# Tracing side-chain changes in a minibinder for an HNH homing endonuclease

The target is an HNH homing endonuclease from Ackermannviridae, or possibly one domain of it.

Target sequence: MIGHNKFILLWVVVMEEIWKELYLDKIGIHVFVSNYGKIKKPELTIRRKNQFGEYEQKLPERYLVGVDNGTGYLQIKVEYKGKYFRKYLHWFVWVAFNGLVPEGFEIDHVDENKYNCVLWNLQLLSKEANMKKMLKSNPHVLDNLKKQKVL

Starting binder sequence: SSARERLARYERISAELAERIDELLDLLMETDDPERRRQIKDLIRENAYALFRVERRIRAVRRALQ

Backbone model:
């Protein structure tokens, strides 16, 4: 009975949806990211000008959708200084909760489902360790690379 | 370092995380202040997610050693 209640409490805490602010002004990122891999732009009030002076415009909260553009990974489209670029959804999730990825490491999907961006499905692997894992899971990749190799 | 040494290290980390989670759950059950409850829950999540990751590593190493 006591162990049952503590286990239920653990489950409730672990599965609660949590949102973290990710604010990287230098690259134009201001979003909220959940431990379930959801991402949204916050509601903002911004100042604008016209020929008659300054006024405020309210930008609504909006969810961003991850799209696979043929890479096999979900990507989020981000706008900065009038230009668009893409970043992986797993990058947003990892960085919002754990901070920036150290050099020589990559974010890896523990269950090898690259669409599963819940926080507990993400880990850091060295680039070497990630290559070993990929080759073990996809043995034909090494064979195909050998076939494509020219002297 | 051998795969068996890595496994022993992962098993120690797993046990430590499980003990810490158990202690944090006891602390949460004794805490009424909402802000302190939130902080304890964050620690529980951090340790629980680390435990999930190390347990998968343990399973992977055990399969490789079979």
């Amino acid at each position: 009975m006591i162990g049952h209640n503590k286990f239920i409490l653990l489950w409730v805490v672990v599965m609660e949806e949590i949102w973290k602010e990710l604010y990287l002004d230098k690259i134009g990122i201001h979003v909220f990211v959940s431990n379930y891999g959801k991402i949204k732009k916050p509601e903002l009030t911004i100042r604008r000008k016209n020929q008659f002076g300054e006024y405020e415009q309210k930008l609504p909260e909006r969810y961003l959708v991850g799209v696979d553009n043929g890479t096999g990974y979900l990507q989020i489209k981000v706008e900065y200084k009038g230009k668009y670029f893409r970043k992986y959804l797993h990058w947003f999730v990892w960085v919002a909760f754990n901070g920036l990825v150290p050099e020589g490491f990559e974010i890896d999907h523990v269950d090898e489902n690259k669409y599963n961006c819940v926080l507990w499905n993400l880990q850091l692997l060295s680039k070497e360790a990630n290559m070993k894992k990929m080759l073990k899971s996809n043995p034909h990749v090494l064979d195909n690379l050998k076939k494509q190799k020219v002297l | 370092s051998s795969a068996r040494e890595r496994l022993a290290r992962y098993e120690r980390i797993s046990a430590e995380l499980a003990e810490r989670i158990d202690e944090l759950l006891d602390l949460l059950m004794e805490t009424d202040d909402p802000e302190r409850r939130r902080q304890i829950k964050d620690l529980i999540r951090e340790n629980a997610y680390a435990l999930f990751r190390v347990e998968r590593r343990i399973r992977a190493v055990r399969r490789a050693l079979q």

Every structure and outcome here is a computed prediction, with nothing measured at the bench.

## 1. T31S and A64E

Incorporating T31S and A64E is predicted to leave affinity about the same. Loop position 31 makes no lasting target contact as threonine or serine. On helix 2, Glu64 forms a salt bridge with target Lys136 where alanine had no partner, while binder Tyr49 loses its hydrogen bond to the backbone of target Val14. The starting design remains the baseline, the best design so far, on which each new mutant is built.

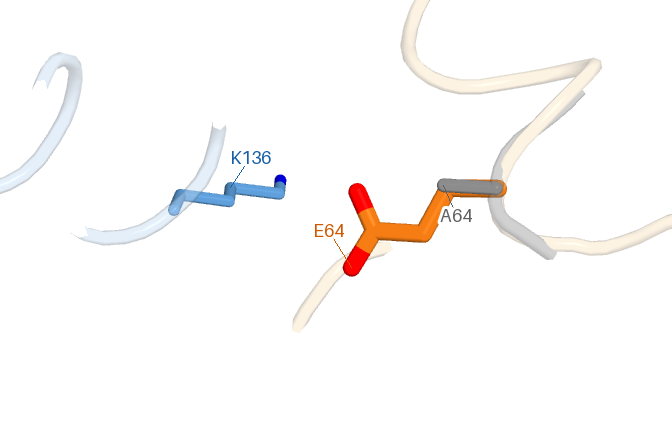
A64E beside target Lys136, with the old binder overlaid on the new pose, the old side chain gray, the new one orange and target residues blue. The close-ups each come from a single predicted structure, whose polar contacts are dashed; the text goes by what most predictions agree on, which may be fewer bonds.

## 2. Y49V and R53E

The Y49V and R53E mutant is expected to bind less tightly than the baseline. On helix 2, Tyr49 hydrogen-bonds to the target's Asn35 and Val14 backbone and rests against its Leu119 and Trp120. Arg53 hydrogen-bonds to the target backbone at Leu119 and Leu122 and leans on its Gln123. Neither shorter replacement keeps a steady contact, and binder Arg57 also releases target Gln123. These losses probably explain the decline, though the two changes cannot be separated.

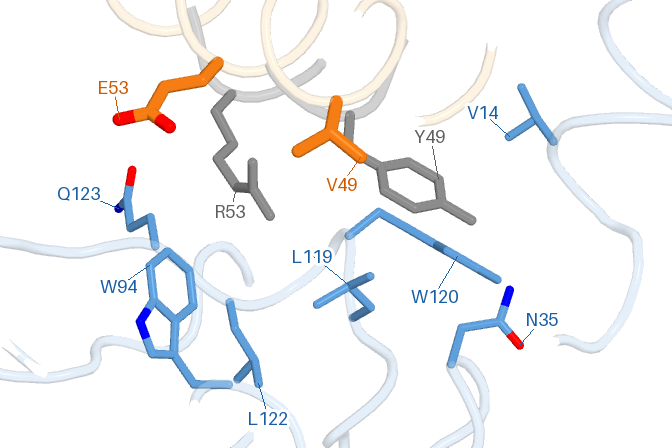
Y49V and R53E with target Val14, Asn35, Trp94, Leu119, Trp120, Leu122 and Gln123.

## 3. R56G

For R56G, the predicted outcome is a binder on par with the baseline. Arg56, on helix 2, lies against target Val110, and glycine gives up that contact. Since the whole side chain can go without evident cost, arginine seems to contribute little here.

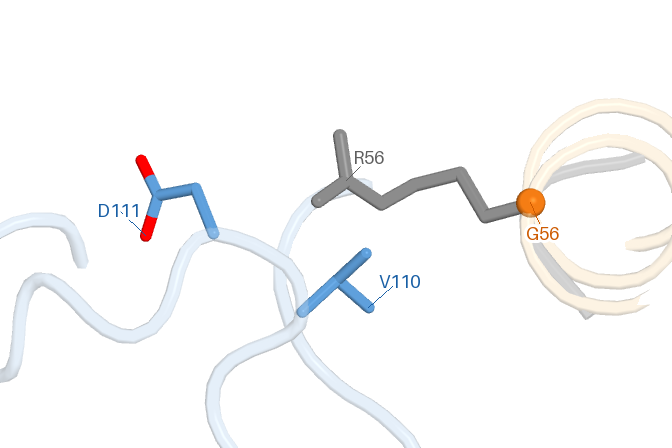
R56G beside target Val110 and Asp111.

## 4. A60D and A64E

With A60D and A64E, the binder likely ranks alongside the baseline in predicted affinity. Both changes add negative charge near the end of helix 2, where neither the alanines nor their replacements hold on to the target. Glu64 forms no salt bridge this time, suggesting that its pairing with target Lys136 is marginal.

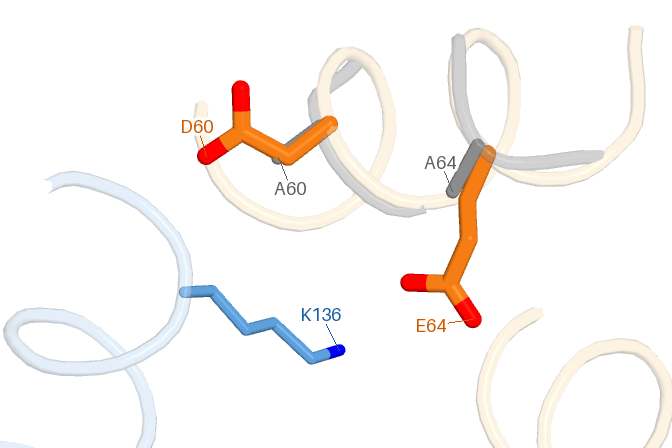
A60D and A64E with target Lys136.

## 5. I21M and K41R

I21M with K41R probably makes a worse binder, by prediction. Met21 on helix 1 still meets target Leu10, and Arg41 on helix 2 still meets target Val13. Elsewhere, binder Tyr49 and Phe52 lose their contacts with target Val14, and binder Arg6 comes near the similarly charged target Lys136. The new side-chain shapes may fit less well, but the contacts establish neither the cause nor which change is responsible.

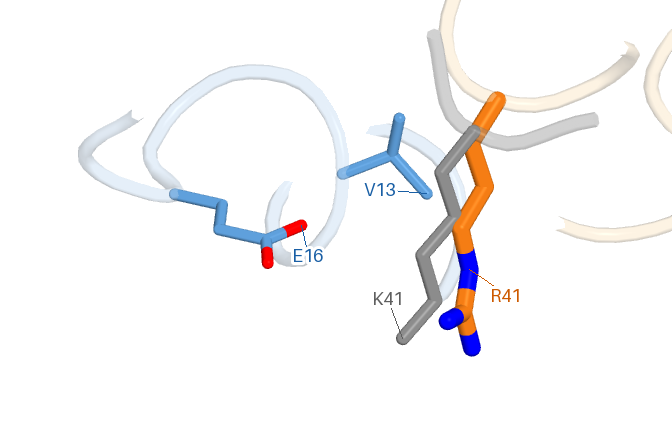
K41R beside target Val13 and Glu16.

## 6. R53F and R57L

Incorporating R53F and R57L is predicted to reduce affinity. These helix 2 arginines donate hydrogen bonds to the target: Arg53 to the backbone of Leu119 and Leu122, and Arg57 to Gln123 and the backbone of Leu124. Phe53 merely rests on target Gln123, and Leu57 has no stable partner. The binder also shifts, bringing its Phe52 against target Trp11. This stretch of the target appears to favor hydrogen-bond donors, which neither new side chain supplies.

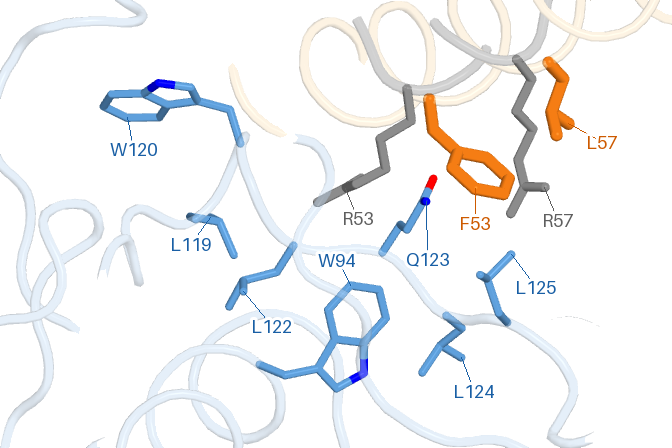
R53F and R57L with target Trp94, Leu119, Trp120 and Leu122 through Leu125.

## 7. E11Q

The E11Q mutant is expected to bind about as well as the baseline. The change removes a negative charge from helix 1 while keeping nearly the same shape. Neither residue engages the target, which fits the neutral result.

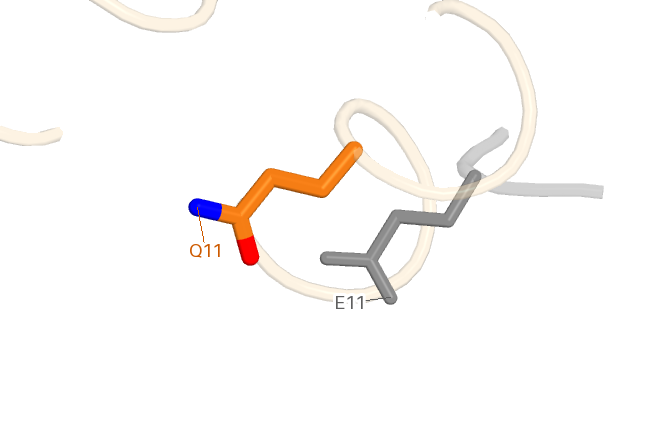
E11Q, with no target residue near enough to show.

## 8. D26V and R56T

For D26V with R56T, the computed outcome is a binder comparable to the baseline. On helix 1, Asp26 forms a salt bridge with target Lys6, which valine only grazes. Thr56 retains the contact with target Val110, and binder Arg53 joins it there. The salt bridge thus looks dispensable. Binder Tyr49 and Phe52 lose their contacts with target Val14, as in mutant 5, so those losses alone are unlikely to explain that earlier decline.

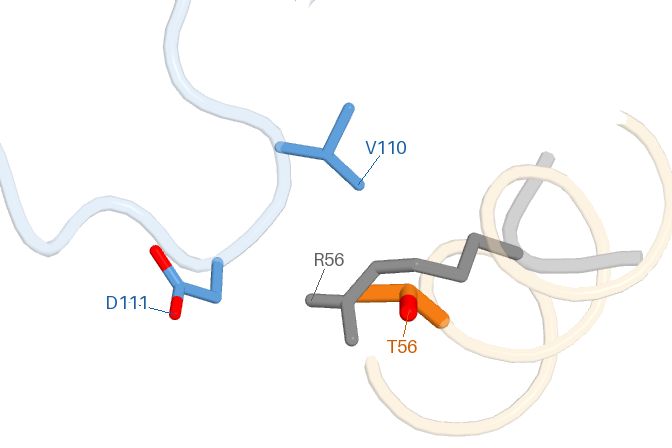
R56T beside target Val110 and Asp111.

## 9. D22G and A64G

With D22G and A64G, the binder is predicted to rank level with the baseline. Asp22 is the other helix 1 partner of target Lys6, and glycine reduces their salt bridge to a glancing touch. Position 64 has no steady contact before or after. Apparently either aspartate can be spared while the other remains, perhaps because water competes well for charged groups.

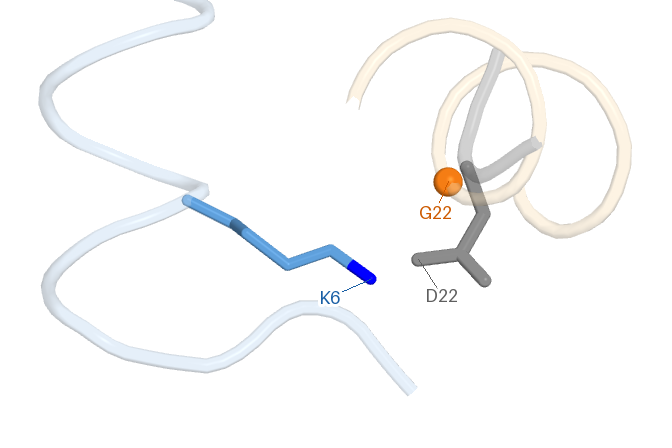
D22G beside target Lys6.

## 10. E46Q and R56G

E46Q with R56G is probably neutral for predicted binding. Position 46, on helix 2, has no regular target partner in either form. Gly56 again abandons target Val110, and the hydrogen bond from binder Tyr49 to target Val14 again disappears without apparent penalty.

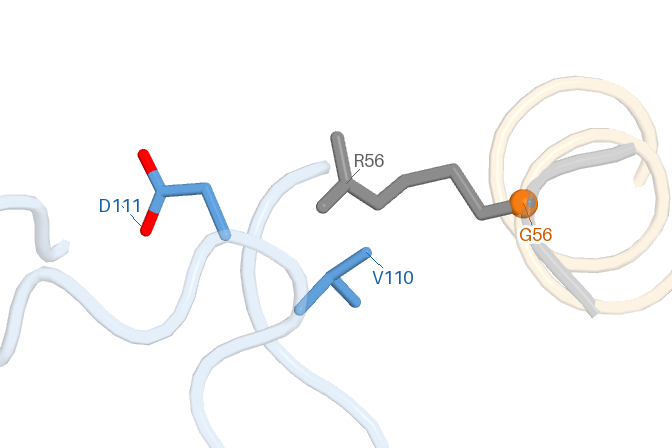
R56G with target Val110 and Asp111.

## 11. A64E

Incorporating A64E alone is not expected to alter affinity appreciably. Glutamate reaches target Lys136 and makes a salt bridge that alanine cannot. With no second change to mask its effect, this shows that a new contact need not be a gain: the attraction may only repay the cost of ordering and partly dehydrating two flexible side chains.

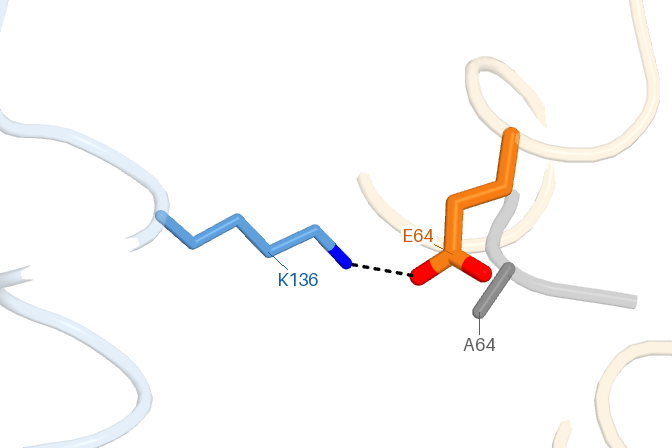
A64E beside target Lys136.

## 12. L28W and R45V

The L28W and R45V mutant is predicted to bind far less tightly than the baseline. Originally, Leu28 on helix 1 sits against target Leu9. Arg45 on helix 2 lies along target Val13 and Ile18, hydrogen-bonds to that valine's backbone and pairs with target Glu16. The mutant cannot be placed reliably on the target, so its contacts are unknown. Crowding by tryptophan, loss of the arginine's interactions or both could be responsible.

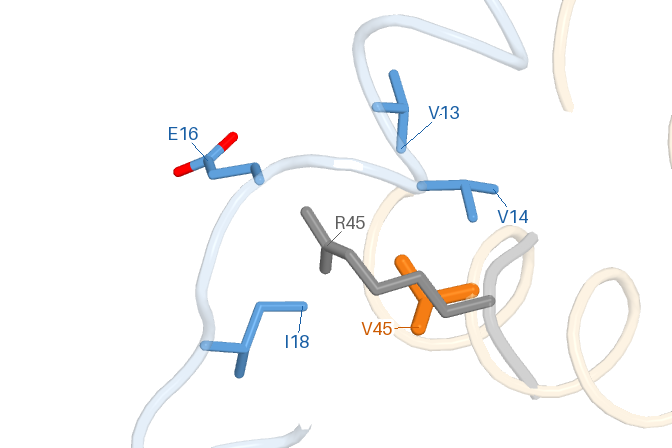
R45V with target Val13, Val14, Glu16 and Ile18.

## 13. K41Y

For K41Y, the predicted outcome is a much looser binder than the baseline. Both lysine and tyrosine lie against target Val13, so the contacts do not explain the drop. One possibility is that a broad, rigid ring fits poorly where a slender, flexible chain is comfortable.

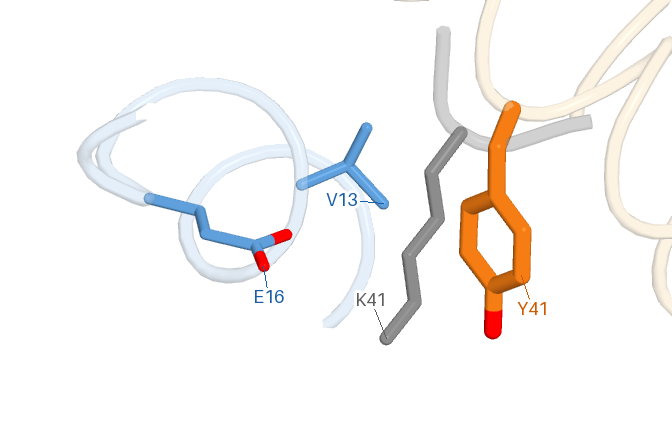
K41Y beside target Val13 and Glu16.

## 14. R56W and A64E

With R56W and A64E, the binder ranks above the baseline in predicted affinity. Where Arg56 touches only target Val110, Trp56 covers target Val110 and Asp111 and hydrogen-bonds to the Val110 backbone. Glu64 makes no persistent contact here. Because A64E alone is neutral, tryptophan is the likely source of the gain, plausibly because its indole combines a broad packing surface with a hydrogen-bond donor. Both changes are carried forward as the new baseline.

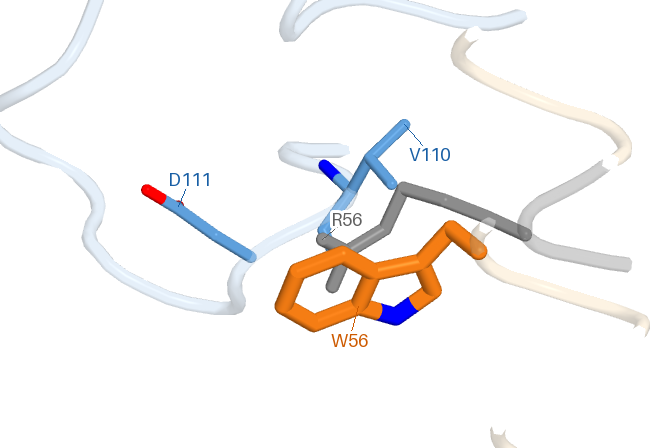
R56W beside target Val110 and Asp111.

## 15. D22W

D22W is probably a neutral change in modelled affinity. The salt bridge to target Lys6 gives way to packing and a backbone hydrogen bond with the same residue, and binder Ala48 gains contact with target Val14. Position 22 seems permissive, accepting both glycine and tryptophan. The baseline keeps Asp22.

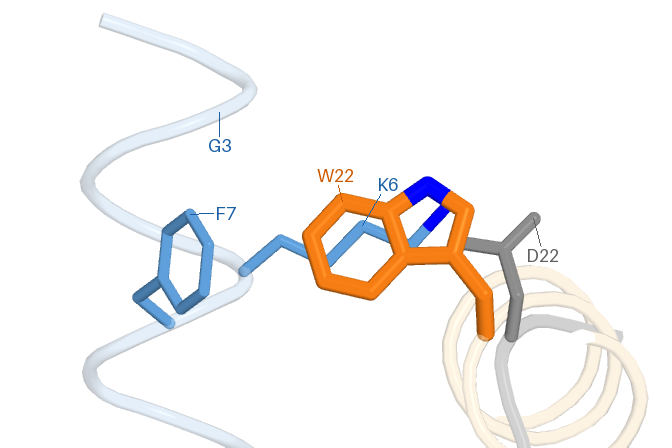
D22W with target Gly3, Lys6 and Phe7.

## 16. L28K

Incorporating L28K is predicted to reduce affinity sharply. Leu28 makes a hydrophobic contact with target Leu9 that charged lysine fails to maintain. A new salt bridge between binder Lys41 and target Glu16 does not compensate. This single change suggests that nonpolar cover for target Leu9 is central to the interface.

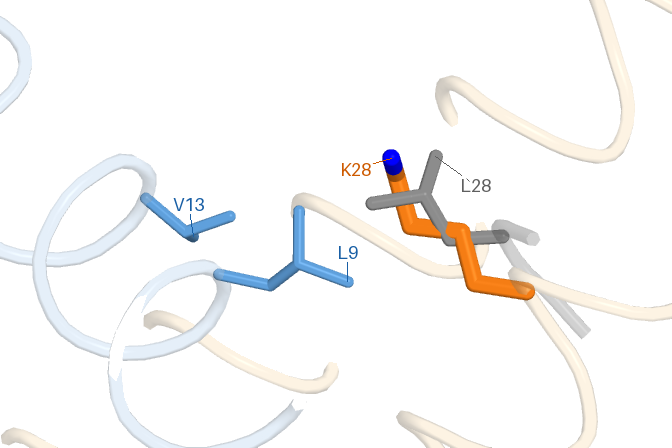
L28K beside target Leu9 and Val13.

## 17. I44F

The I44F mutant is expected to bind much less tightly than the baseline. Ile44, on helix 2, contacts target Val13, while phenylalanine also reaches target Leu10 and Val14. However, binder Ile21 loses target Leu10, binder Phe52 loses target Val14, and binder Trp56 loses its hydrogen bond. Binder Arg6 also approaches target Lys136. The larger ring seems to win its contacts by displacing neighbors from an already filled space.

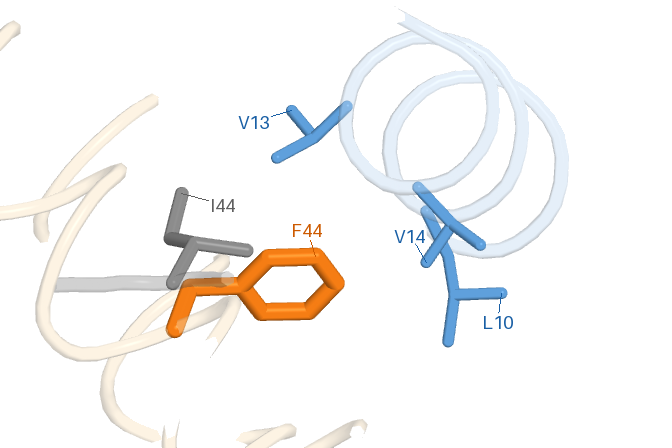
I44F with target Leu10, Val13 and Val14.

## 18. A50E

For A50E, the predicted outcome is a tighter binder than the baseline, and the change is kept. Neither alanine nor glutamate at this helix 2 position makes steady contact with the target, although binder Arg53 now rests against target Val110. Glu50 lies about one helical turn from Arg53 and might help orient it, but the contacts do not establish this.

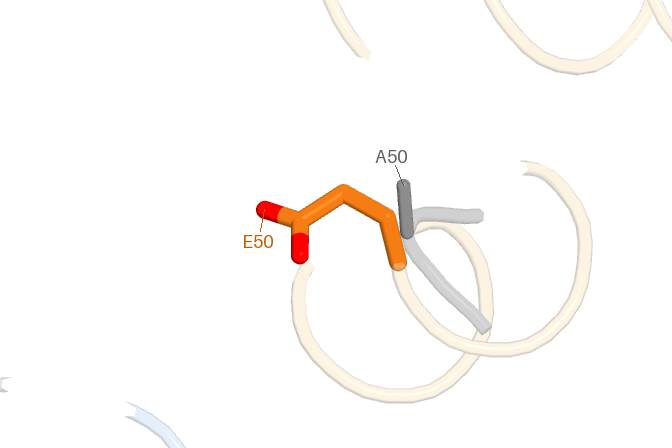
A50E, with no target residue near enough to show.

## What this target wants from a binder

The best design overall carries A50E, R56W and A64E. Its interface is confidently modelled, and it is predicted to bind better than the starting design.

Final binder sequence: SSARERLARYERISAELAERIDELLDLLMETDDPERRRQIKDLIRENAYELFRVEWRIRAVRRELQ

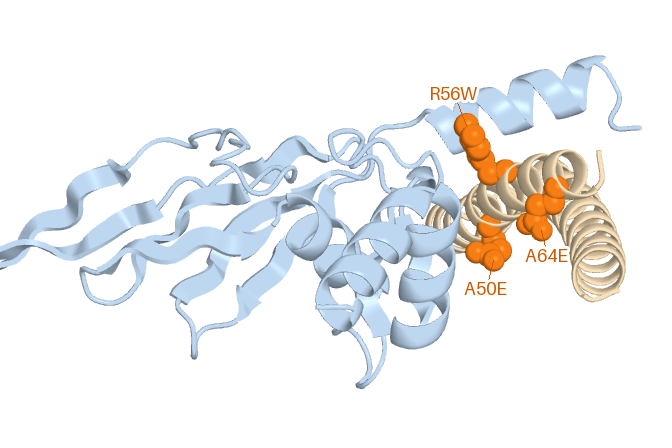
The final complex, with the target pale blue, the binder pale orange and the side chains changed by A50E, R56W and A64E as orange spheres.

The predictions favor a snug nonpolar surface against the target helix bearing Leu9, Leu10, Val13 and Val14, supplied by binder Ile21, Leu25, Leu28, Met29, Ile44 and Phe52. The clearest things to avoid are lysine at binder position 28 and aromatic rings at 41 or 44.

They also favor keeping binder Arg45, Tyr49, Arg53 and Arg57, whose long side chains hydrogen-bond to the target, though these residues are only changed in double mutants. Tryptophan is preferred at binder position 56, facing target Val110 and Asp111. Its hydrogen bond is absent from the final model, so packing may matter more. Glutamate is preferred at position 50, apparently for an indirect reason.

Binder positions 22, 26 and 64 tolerate change, and their individual salt bridges to target Lys6 or Lys136 appear to add little. The predictions favor preserving the hydrophobic fit and the helix 2 hydrogen-bond donors over accumulating such contacts.